Replacements in an antibody Fv modelled against a Paenibacillus HNH endonuclease

The target is an HNH endonuclease from Paenibacillus, possibly a single domain of the protein: MDPSEDRCECCGRSGVETTIHHLTPKEYGGVKLPTALLCIPCHRHIHHLFTNKQLIDLELTTISALQLNPAMQSFIRWIRKTPPGTIPKSRKSRNVRRRR

The starting Fv, with its heavy (H:) and light (L:) chains each numbered sequentially: VH: EVQLQESGPSLVKPSQTLSLTCSVTGDSISYHQWSWIRKFPGNKLEYMGYILNERSRYYHPSLKSRISITRDTSKNQYYLQLNSVTTEDTATYYCARILEGYWGQGTSVTVSS VL: DIVLTQSPATLSVTPGDSVSLSCRASQSVGAYLHWYQQKSHESPRLLIKYASNLVSGIPSRFSGSGSGTDFTLSINSVETEDFGMYFCQQVLNLPYTFGGGTKLEIK

Co-folded model of the target and the binder:
């Protein structure tokens, strides 16, 4: 893939910085299994929502499964409205700030 | 196209071990969770468990002392063993990949003396 | 375990009728509910994922609604190939559990 065409495999936005997500968590034998390139917000949000055990138990080991998951869908709809160069705060960080 | 097919005996005696094979084509079983489900007479479905790999399995708590789910990636097969069966284990057994909706045809197993 | 109660147990209809099948959960499962069809001598066929998402290749006369504890599968204008068993399944917590089924039969 041409680096100038970076695209998040989760939210579908183009022109975003991507990081490697192991679809099967490394803790559960995913080191040499398929990966996906995700924008930083999507990658962080997956790990904010789900433990590695939950990713296994809920069958969230494919991009299509992540995209269809109800909790991820609300995040994906929201992030798709965000300009590609913006890295918004995590939901947890946003919630903590509100309580202050 | 992903296809799953169950195979094994149709009759097993009480106290014996039920052993079934799921043969998978069209995808590698090295990835993803692969499940066993059974359907009792009277249309009651029970999720029995899954295998991801040798480090990660799930077994239904009521079966945990008797069930084993294993795989052989070189044959692209995964297996169900259910020890010490009784007539209450009489059911149609399915292998499945749940979220994608891939199910085998099912294999009918009767536990009888 | 989360218990799913389906009603009615049997529903007799004429082709062309529109019907609704109910699934009620003993506790909230959010949107984490699937619907299946199973005809005689066939494996279960996944119709609806996560309460309302129609699976590719399933006719649009099928739809799902609900969240929390009350869920409905609707079939607009039943066709002859629709007769059979229908099951709901919760996928929020292991062990996954299924409802007891609704038999849709010709009147």
């Amino acid at each position: 893939m041409d680096p100038s065409e970076d695209r998040c495999e989760c939210c579908g936005r183009s022109g975003v910085e991507t990081t490697i997500h192991h679809l099967t968590p490394k803790e559960y034998g995913g080191v040499k299994l398929p990966t996906a390139l995700l924008c930083i917000p999507c990658h962080r949000h997956i790990h904010h929502l789900f433990t590695n055990k939950q990713l296994i138990d809920l069958e969230l080991t494919t991009i299509s499964a992540l995209q269809l998951n109800p909790a991820m869908q609300s995040f994906i709809r929201w992030i798709r409205k965000t300009p590609p160069g913006t890295i918004p705060k995590s939901r947890k960080s946003r919630n903590v700030r509100r309580r202050r | 196209e992903v296809q799953l097919q169950e195979s094994g005996p149709s009759l097993v005696k009480p106290s014996q071990t039920l052993s079934l094979t799921c043969s998978v084509t069209g995808d590698s079983i090295s990835y993803h969770q692969w499940s066993w489900i059974r359907k009792f007479p009277g249309n009651k479905l029970e999720y029995m468990g899954y295998i991801l790999n040798e480090r990660s399995r799930y077994y239904h708590p009521s079966l945990k002392s008797r069930i084993s789910i294993t795989r052989d990636t070189s044959k692209n097969q995964y297996y169900l063993q259910l020890n010490s069966v009784t007539t209450e284990d009489t059911a149609t057994y399915y292998c499945a990949r749940i979220l994608e909706g891939y199910w085998g045809q099912g294999t009918s197993v009767t536990v009888s003396s | 375990d989360i218990v799913l109660t389906q009603s009615p147990a049997t529903l007799s209809v004429t082709p062309g009728d529109s019907v609704s099948l109910s699934c009620r959960a003993s506790q909230s499962v959010g949107a984490y509910l699937h619907w299946y069809q199973q005809k005689s001598h066939e494996s279960p066929r996944l119709l609806i994922k996560y309460a309302s998402n129609l699976v590719s290749g399933i006719p649009s006369r099928f739809s799902g609604s609900g969240s929390g504890t009350d869920f409905t599968l609707s079939i607009n204008s039943v066709e002859t190939e629709d007769f059979g068993m229908y099951f709901c399944q919760q996928v929020l917590n292991l062990p996954y559990t299924f409802g007891g089924g609704t038999k849709l039969e010709i009147k």

All structures and binding outcomes here are computed, and none has been tested by experiment.

Step 1. H:E100Q and L:Y50K are made together. H:Glu100, in CDR-H3, only grazes target Thr62 and Ser64, while L:Tyr50, in CDR-L2, rests against target Leu68 and Pro70. Computed binding goes down sharply, and the starting design is kept. The variant has no reliable bound structure, so its contacts cannot be read. Trading an aromatic ring for a flexible, charged chain beside a nonpolar patch is a plausible cause, but the two replacements cannot be separated here.

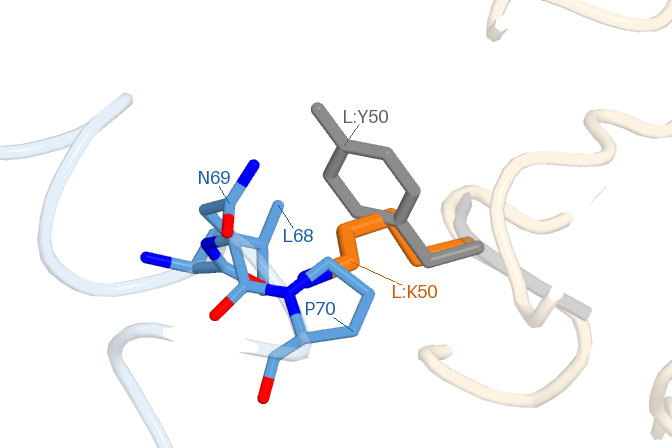
L:Y50K near target Leu68, Asn69 and Pro70, with the old side chain in gray, the new one in orange and the target's residues in blue. These views use one predicted model apiece and draw its polar contacts as dashes; the text goes by what most predictions agree on, which may be fewer bonds.

Step 2. L:Y32D replaces a CDR-L1 tyrosine that lies against target Pro70. The replacement is predicted to diminish binding greatly and is dropped. No dependable placement on the target emerges. Aromatic rings pair well with proline, and the short, charged aspartate probably offers neither the reach nor the surface of tyrosine.

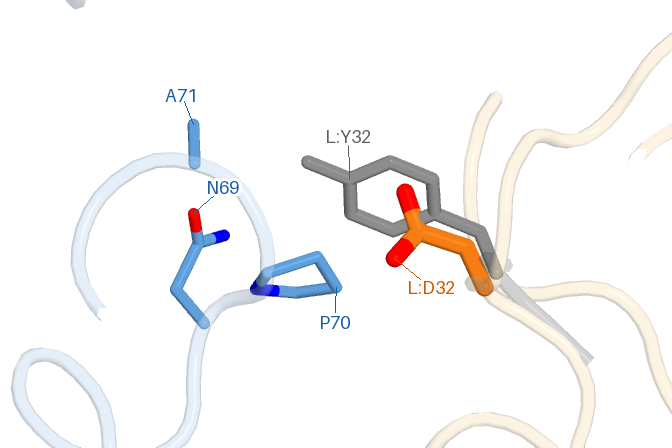
L:Y32D beside target Asn69, Pro70 and Ala71.

Step 3. H:Q33H is combined with L:A31L. In CDR-H1, H:Gln33 hydrogen-bonds to Thr61 and the Ile56 backbone of the target, and packs against Ile56 and Glu59. In CDR-L1, L:Ala31 touches target Pro70. The modelled interaction gets stronger, and this pair is carried forward as the best design so far. H:His33 keeps the bond to the Ile56 backbone and packs against Glu59 and Thr61, while L:Leu31 stays on Pro70. Nearby, H:Tyr31 gains a hydrogen bond to the target's Thr61 backbone and contact with Thr62. There are losses too: H:Tyr50 gives up its packing on Ile56 and its bond to Asp57, and H:Leu99 no longer bonds through its backbone to Glu59. A more rigid hydrogen-bonding group at H:33 and more nonpolar surface at L:31 could each help, but neither can be credited alone.

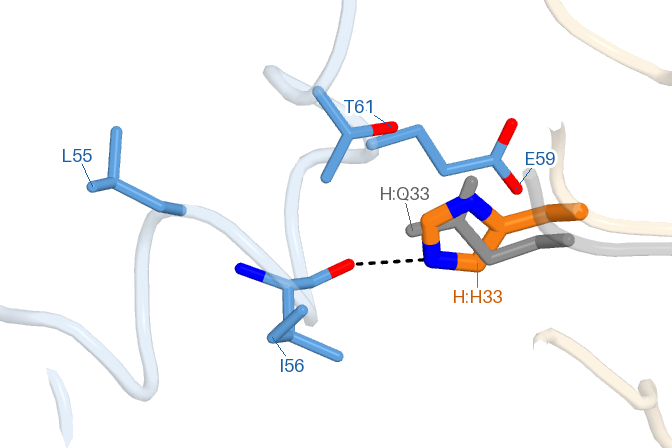
H:Q33H among target Leu55, Ile56, Glu59 and Thr61.

Step 4. H:Y50I changes a CDR-H2 tyrosine that now makes only marginal contact with target Ile56 and Asp57. A large drop in computed binding follows, so the tyrosine stays. The variant cannot be placed on the target with confidence. Such faint contacts do not explain the loss; the ring may instead support neighbouring binder residues in a way that branched isoleucine cannot.

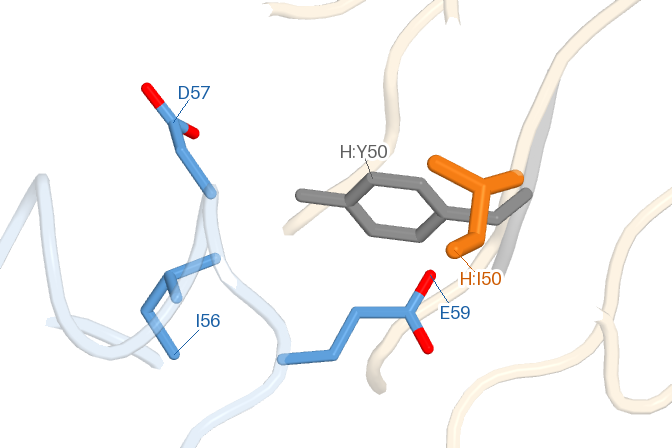
H:Y50I near target Ile56, Asp57 and Glu59.

Step 5. H:R55Y puts an aromatic ring in place of the CDR-H2 arginine that lies over target Gly29. Predicted binding is essentially unchanged, and the best design so far keeps its arginine. H:Tyr55 covers the same glycine. Since glycine has no side chain to complement, this contact probably asks for little beyond some surface against the loop.

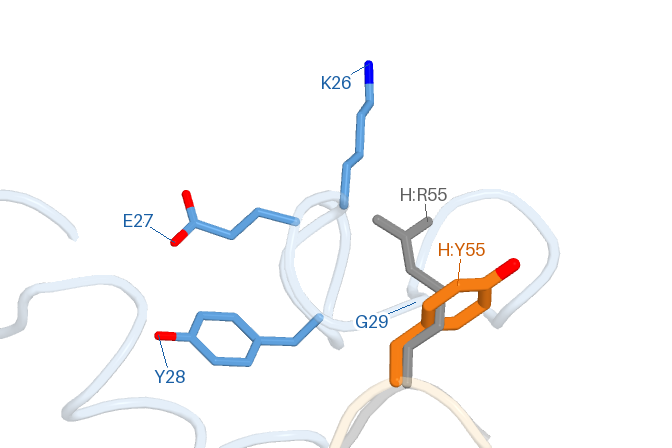
H:R55Y alongside target Lys26, Glu27, Tyr28 and Gly29.

Step 6. H:Y50M and L:L94I come together. H:Tyr50 brushes target Ile56 and Asp57, and L:Leu94, in CDR-L3, packs against Asp57. The pair is expected to reduce affinity severely and is discarded. No trustworthy complex is obtained. Step 4 makes the missing H:Tyr50 ring the likelier cause, although moving the branch point closer to the backbone at L:94 may also contribute.

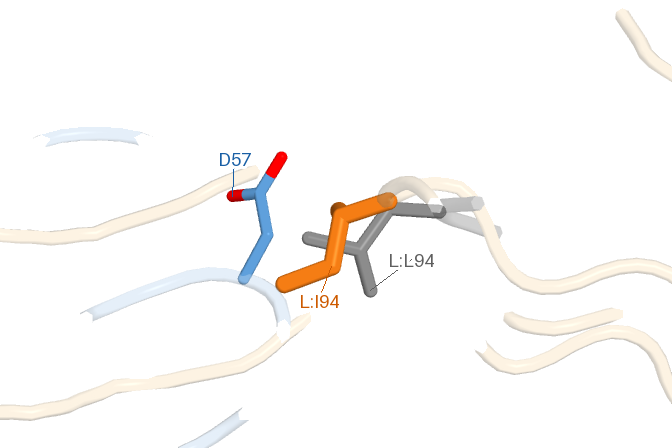
L:L94I next to target Asp57.

Step 7. L:Y32V revisits L:Tyr32, which in the best design so far packs against target Leu58 and hydrogen-bonds to target Asn69. The modelled interaction gets much weaker, and valine is not adopted. The binding arrangement becomes too uncertain to describe. Valine is nonpolar but short, and its side chain cannot form hydrogen bonds. Taken with the aspartate result, this suggests that a small residue serves poorly here whatever its polarity.

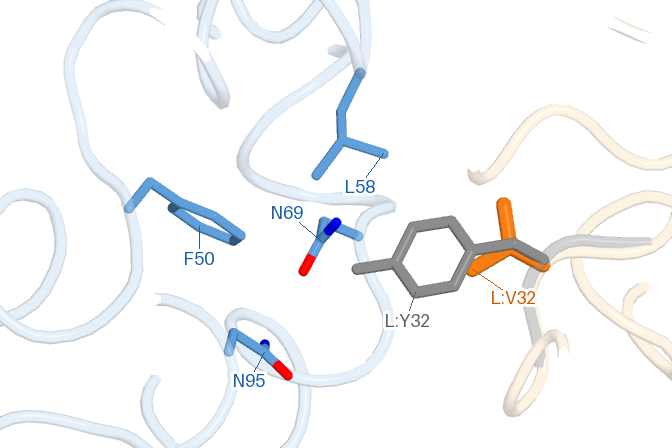
L:Y32V with target Phe50, Leu58, Asn69 and Asn95.

Step 8. H:R55L swaps the arginine resting on target Gly29 for an aliphatic side chain. Computed binding stays about level, and the arginine remains. H:Leu55 also packs against Gly29. With charged, aromatic and aliphatic residues faring alike, the position appears permissive, and its positive charge seems dispensable.

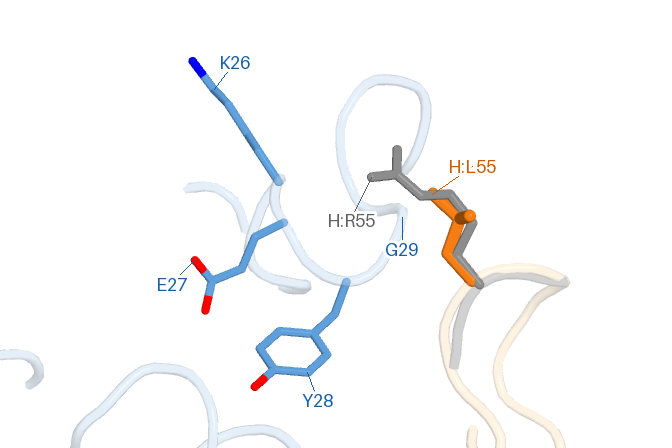
H:R55L by the target loop of Lys26, Glu27, Tyr28 and Gly29.

Step 9. H:H33K replaces the histidine that bonds to the target's Ile56 backbone and packs against Glu59 and Thr61. This is predicted to diminish binding drastically, so histidine is retained. The variant finds no convincing position on the target. Lysine might seem a natural partner for Glu59, but both glutamine and histidine place a largely neutral donor at the Ile56 backbone. A longer, fully charged chain probably suits that geometry poorly.

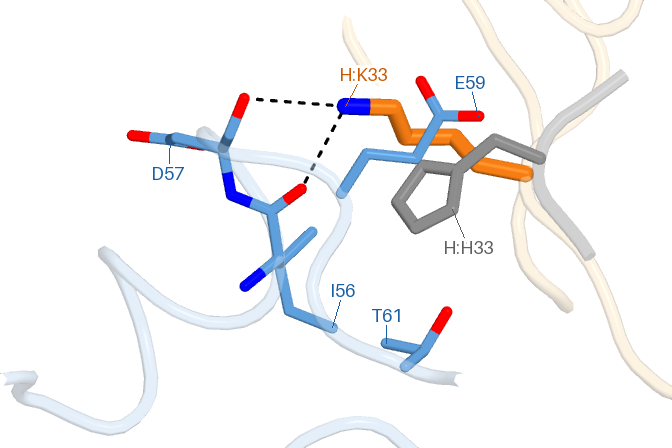
H:H33K near target Ile56, Asp57, Glu59 and Thr61.

Step 10. H:L99R alters the CDR-H3 leucine that packs against target Ala65. Computed binding goes down, and the replacement is set aside. H:Arg99 forms a salt bridge with target Glu59, packs against it and hydrogen-bonds to the Leu58 backbone, but leaves Ala65. These new polar contacts may not repay the cost of stripping water from a charged group and immobilizing a long side chain.

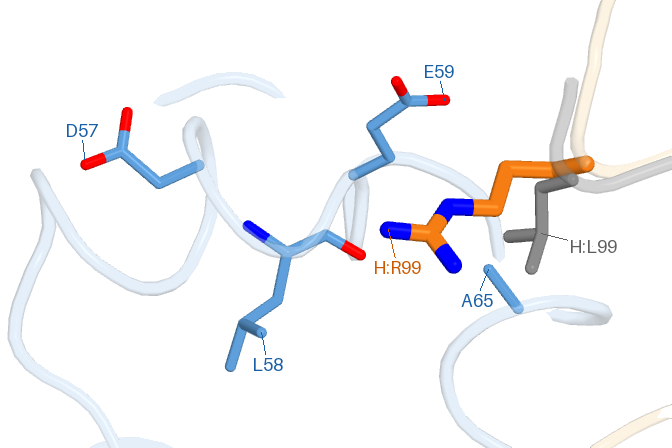
H:L99R among target Asp57, Leu58, Glu59 and Ala65.

Step 11. L:Y96K changes a CDR-L3 tyrosine that hydrogen-bonds to Glu59 and the Asp57 backbone of the target. The replacement is expected to enhance affinity, and it joins the best design so far. L:Lys96 gives up the backbone bond and forms a salt bridge with Glu59. The likely advantage is that a charged partner takes over from a neutral one at a site already polar and already facing the carboxylate. Compared with step 10, this suggests that the value of a salt bridge depends on where it comes from and what it displaces.

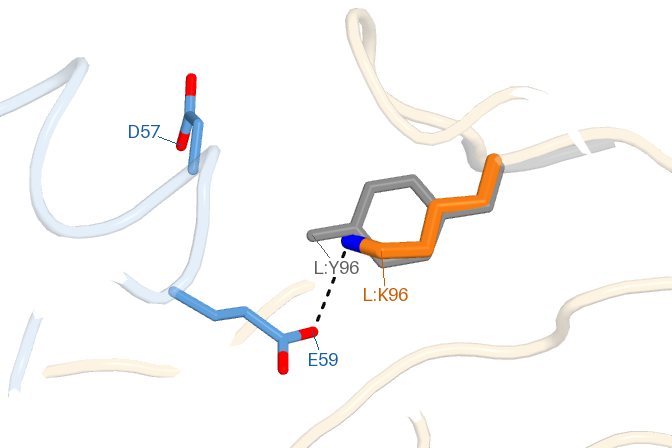
L:Y96K facing target Asp57 and Glu59.

Step 12. H:L99Y enlarges H:Leu99, which at this point packs against both Glu59 and Ala65 of the target. Computed binding goes up, and the tyrosine is carried forward along with L:Lys96. H:Tyr99 touches the same residues, while the framework residue L:Lys49 regains the contact with target Leu68 that it had at the start. The broad ring probably covers Ala65 and the nonpolar part of Glu59 more fully than leucine does, without adding a charge.

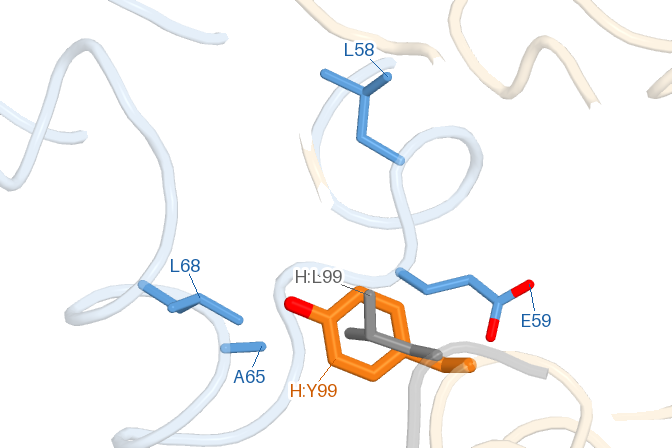
H:L99Y with target Leu58, Glu59, Ala65 and Leu68.

Step 13. H:Y99R exchanges that ring, lying on target Glu59 and Ala65, for arginine. The modelled interaction gets weaker, so H:Tyr99 stays. H:Arg99 packs against both residues and adds hydrogen bonds to target Thr61 and the Glu59 backbone, while L:Lys49 loses touch with Leu68. Arginine falls short even though it reaches Ala65 this time, so loss of that contact cannot be the general explanation. An uncharged packing surface seems to be worth more here than extra polar bonds.

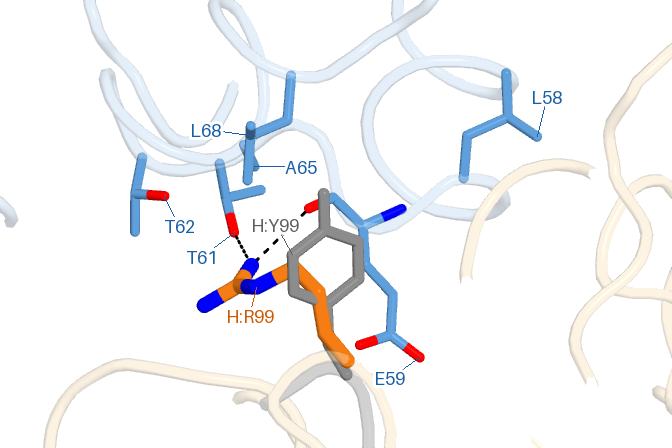
H:Y99R near target Glu59, Thr61, Thr62, Ala65 and Leu68.

Step 14. L:Y50D replaces the tyrosine that now spans target Leu68, Asn69 and Pro70. Computed binding falls steeply, and the replacement is rejected. The model gives no reliable arrangement for the complex. A small carboxylate is probably a poor substitute for a ring on this largely nonpolar stretch. Because this replacement stands alone, it shows the position to be sensitive, which step 1 could only suggest.

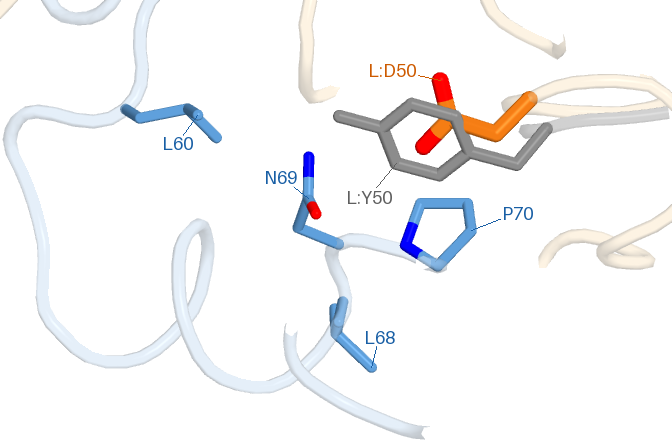
L:Y50D beside target Leu60, Leu68, Asn69 and Pro70.

Step 15. H:I98E and H:Y99I change adjacent CDR-H3 residues. H:Ile98 just skims target Glu59, and H:Tyr99 packs against Glu59 and Ala65. Together they are expected to reduce affinity, and neither is kept. H:Glu98 brings its negative charge close to that of Glu59, while H:Ile99 touches Glu59 but no longer Ala65. Charge repulsion and reduced packing are both plausible causes, and their shares cannot be told apart.

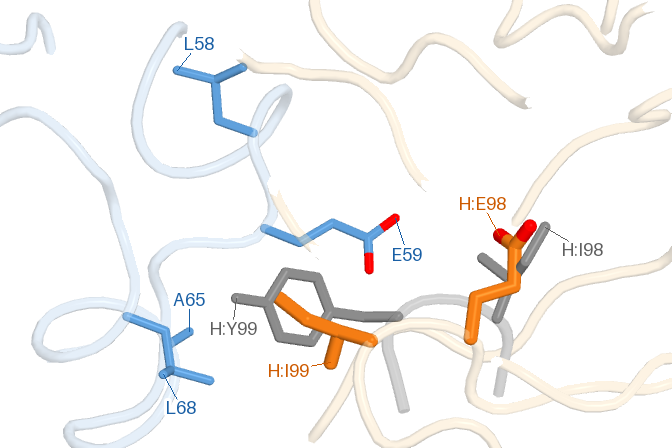
H:Y99I and H:I98E near target Leu58, Glu59, Ala65 and Leu68.

Step 16. H:I98M acts alone on the isoleucine at the fringe of target Glu59. There is no appreciable change in predicted binding, and the best design so far stands. H:Met98 makes no persistent contact with the target. The position seems to contribute little directly, so one uncharged, nonpolar residue can stand in for another.

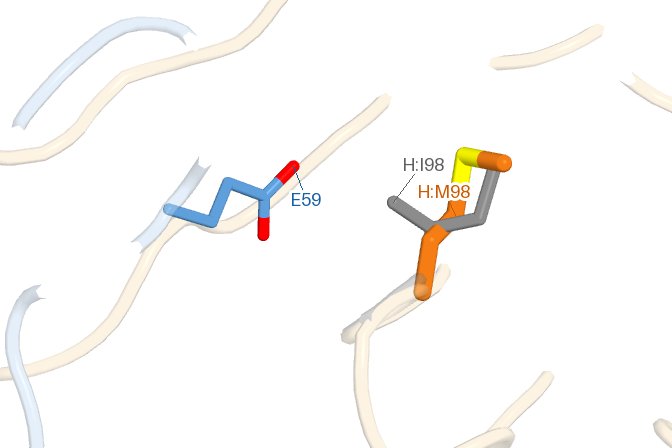
H:I98M near target Glu59.

Step 17. L:Y32F removes only the hydroxyl from L:Tyr32, which packs against target Leu58 and hydrogen-bonds to Asn69. The modelled interaction gets far weaker, and tyrosine is kept. Although the ring remains, the variant has no well-defined bound position. This points to the hydroxyl, probably through its bond to Asn69, as an important feature. Aspartate, valine and phenylalanine all lack tyrosine's combination of a long aromatic reach and a polar tip.

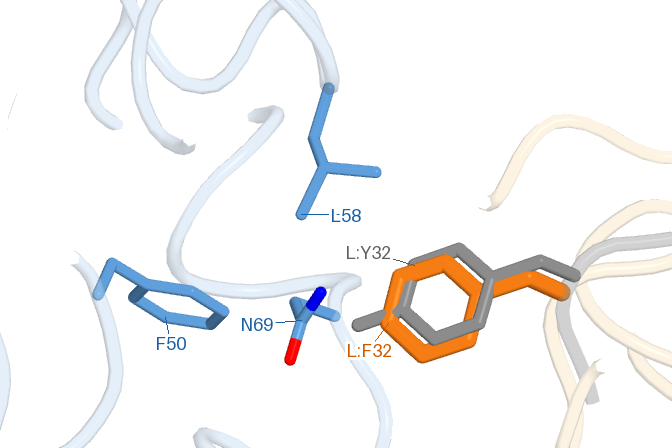
L:Y32F with target Phe50, Leu58 and Asn69.

The best design overall is the one from step 12, carrying H:Q33H, H:L99Y, L:A31L and L:Y96K. It is predicted to bind far more strongly than the starting Fv, and its interface is modelled with confidence.

Its sequence is: VH: EVQLQESGPSLVKPSQTLSLTCSVTGDSISYHHWSWIRKFPGNKLEYMGYILNERSRYYHPSLKSRISITRDTSKNQYYLQLNSVTTEDTATYYCARIYEGYWGQGTSVTVSS VL: DIVLTQSPATLSVTPGDSVSLSCRASQSVGLYLHWYQQKSHESPRLLIKYASNLVSGIPSRFSGSGSGTDFTLSINSVETEDFGMYFCQQVLNLPKTFGGGTKLEIK

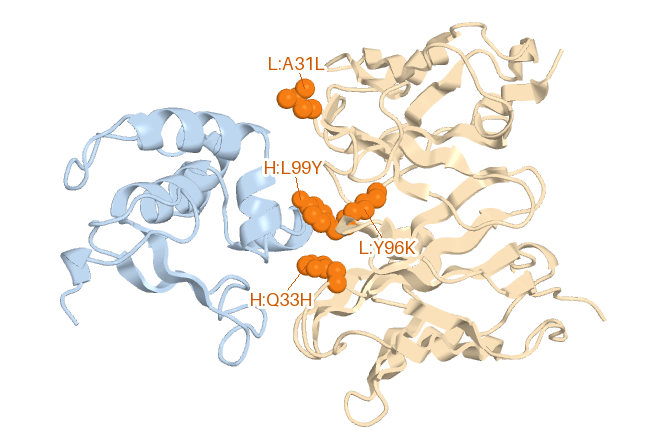
The whole final complex, with the target in pale blue, the binder in pale orange and the side chains that differ from the start as orange spheres.

The predictions favor a binder that engages the target from Ile56 to Pro70, with Glu59 at the centre. That glutamate is best served by a lysine at L:96 for the salt bridge and a tyrosine at H:99 that packs against it and Ala65. Beside them, H:33 favors a compact donor for the Ile56 backbone. Histidine fills that role, though its gain was seen only together with L:Leu31 on Pro70. H:Tyr31 extends the interface to Pro34, Thr61 and Thr62, and L:Leu94 rests on Asp57.

On the light-chain side, the models favor tyrosine at L:50 to cover Leu68 through Pro70, and tyrosine with its hydroxyl at L:32 for Leu58 and Asn69. H:Tyr50 is also worth preserving despite its faint direct contact. H:Asn53, H:Arg55 and H:Ser56 meet the target loop from Glu27 to Gly29, where H:55 accepts tyrosine or leucine with little predicted effect, much as H:98 accepts methionine.

The predictions argue against small or charged substitutes for these tyrosines, against phenylalanine at L:32, and probably against an acidic residue at H:98 next to Glu59. They also discourage adding positive charge simply because Glu59 is near: computed binding rises with lysine at L:96, but falls with lysine at H:33 or arginine at H:99.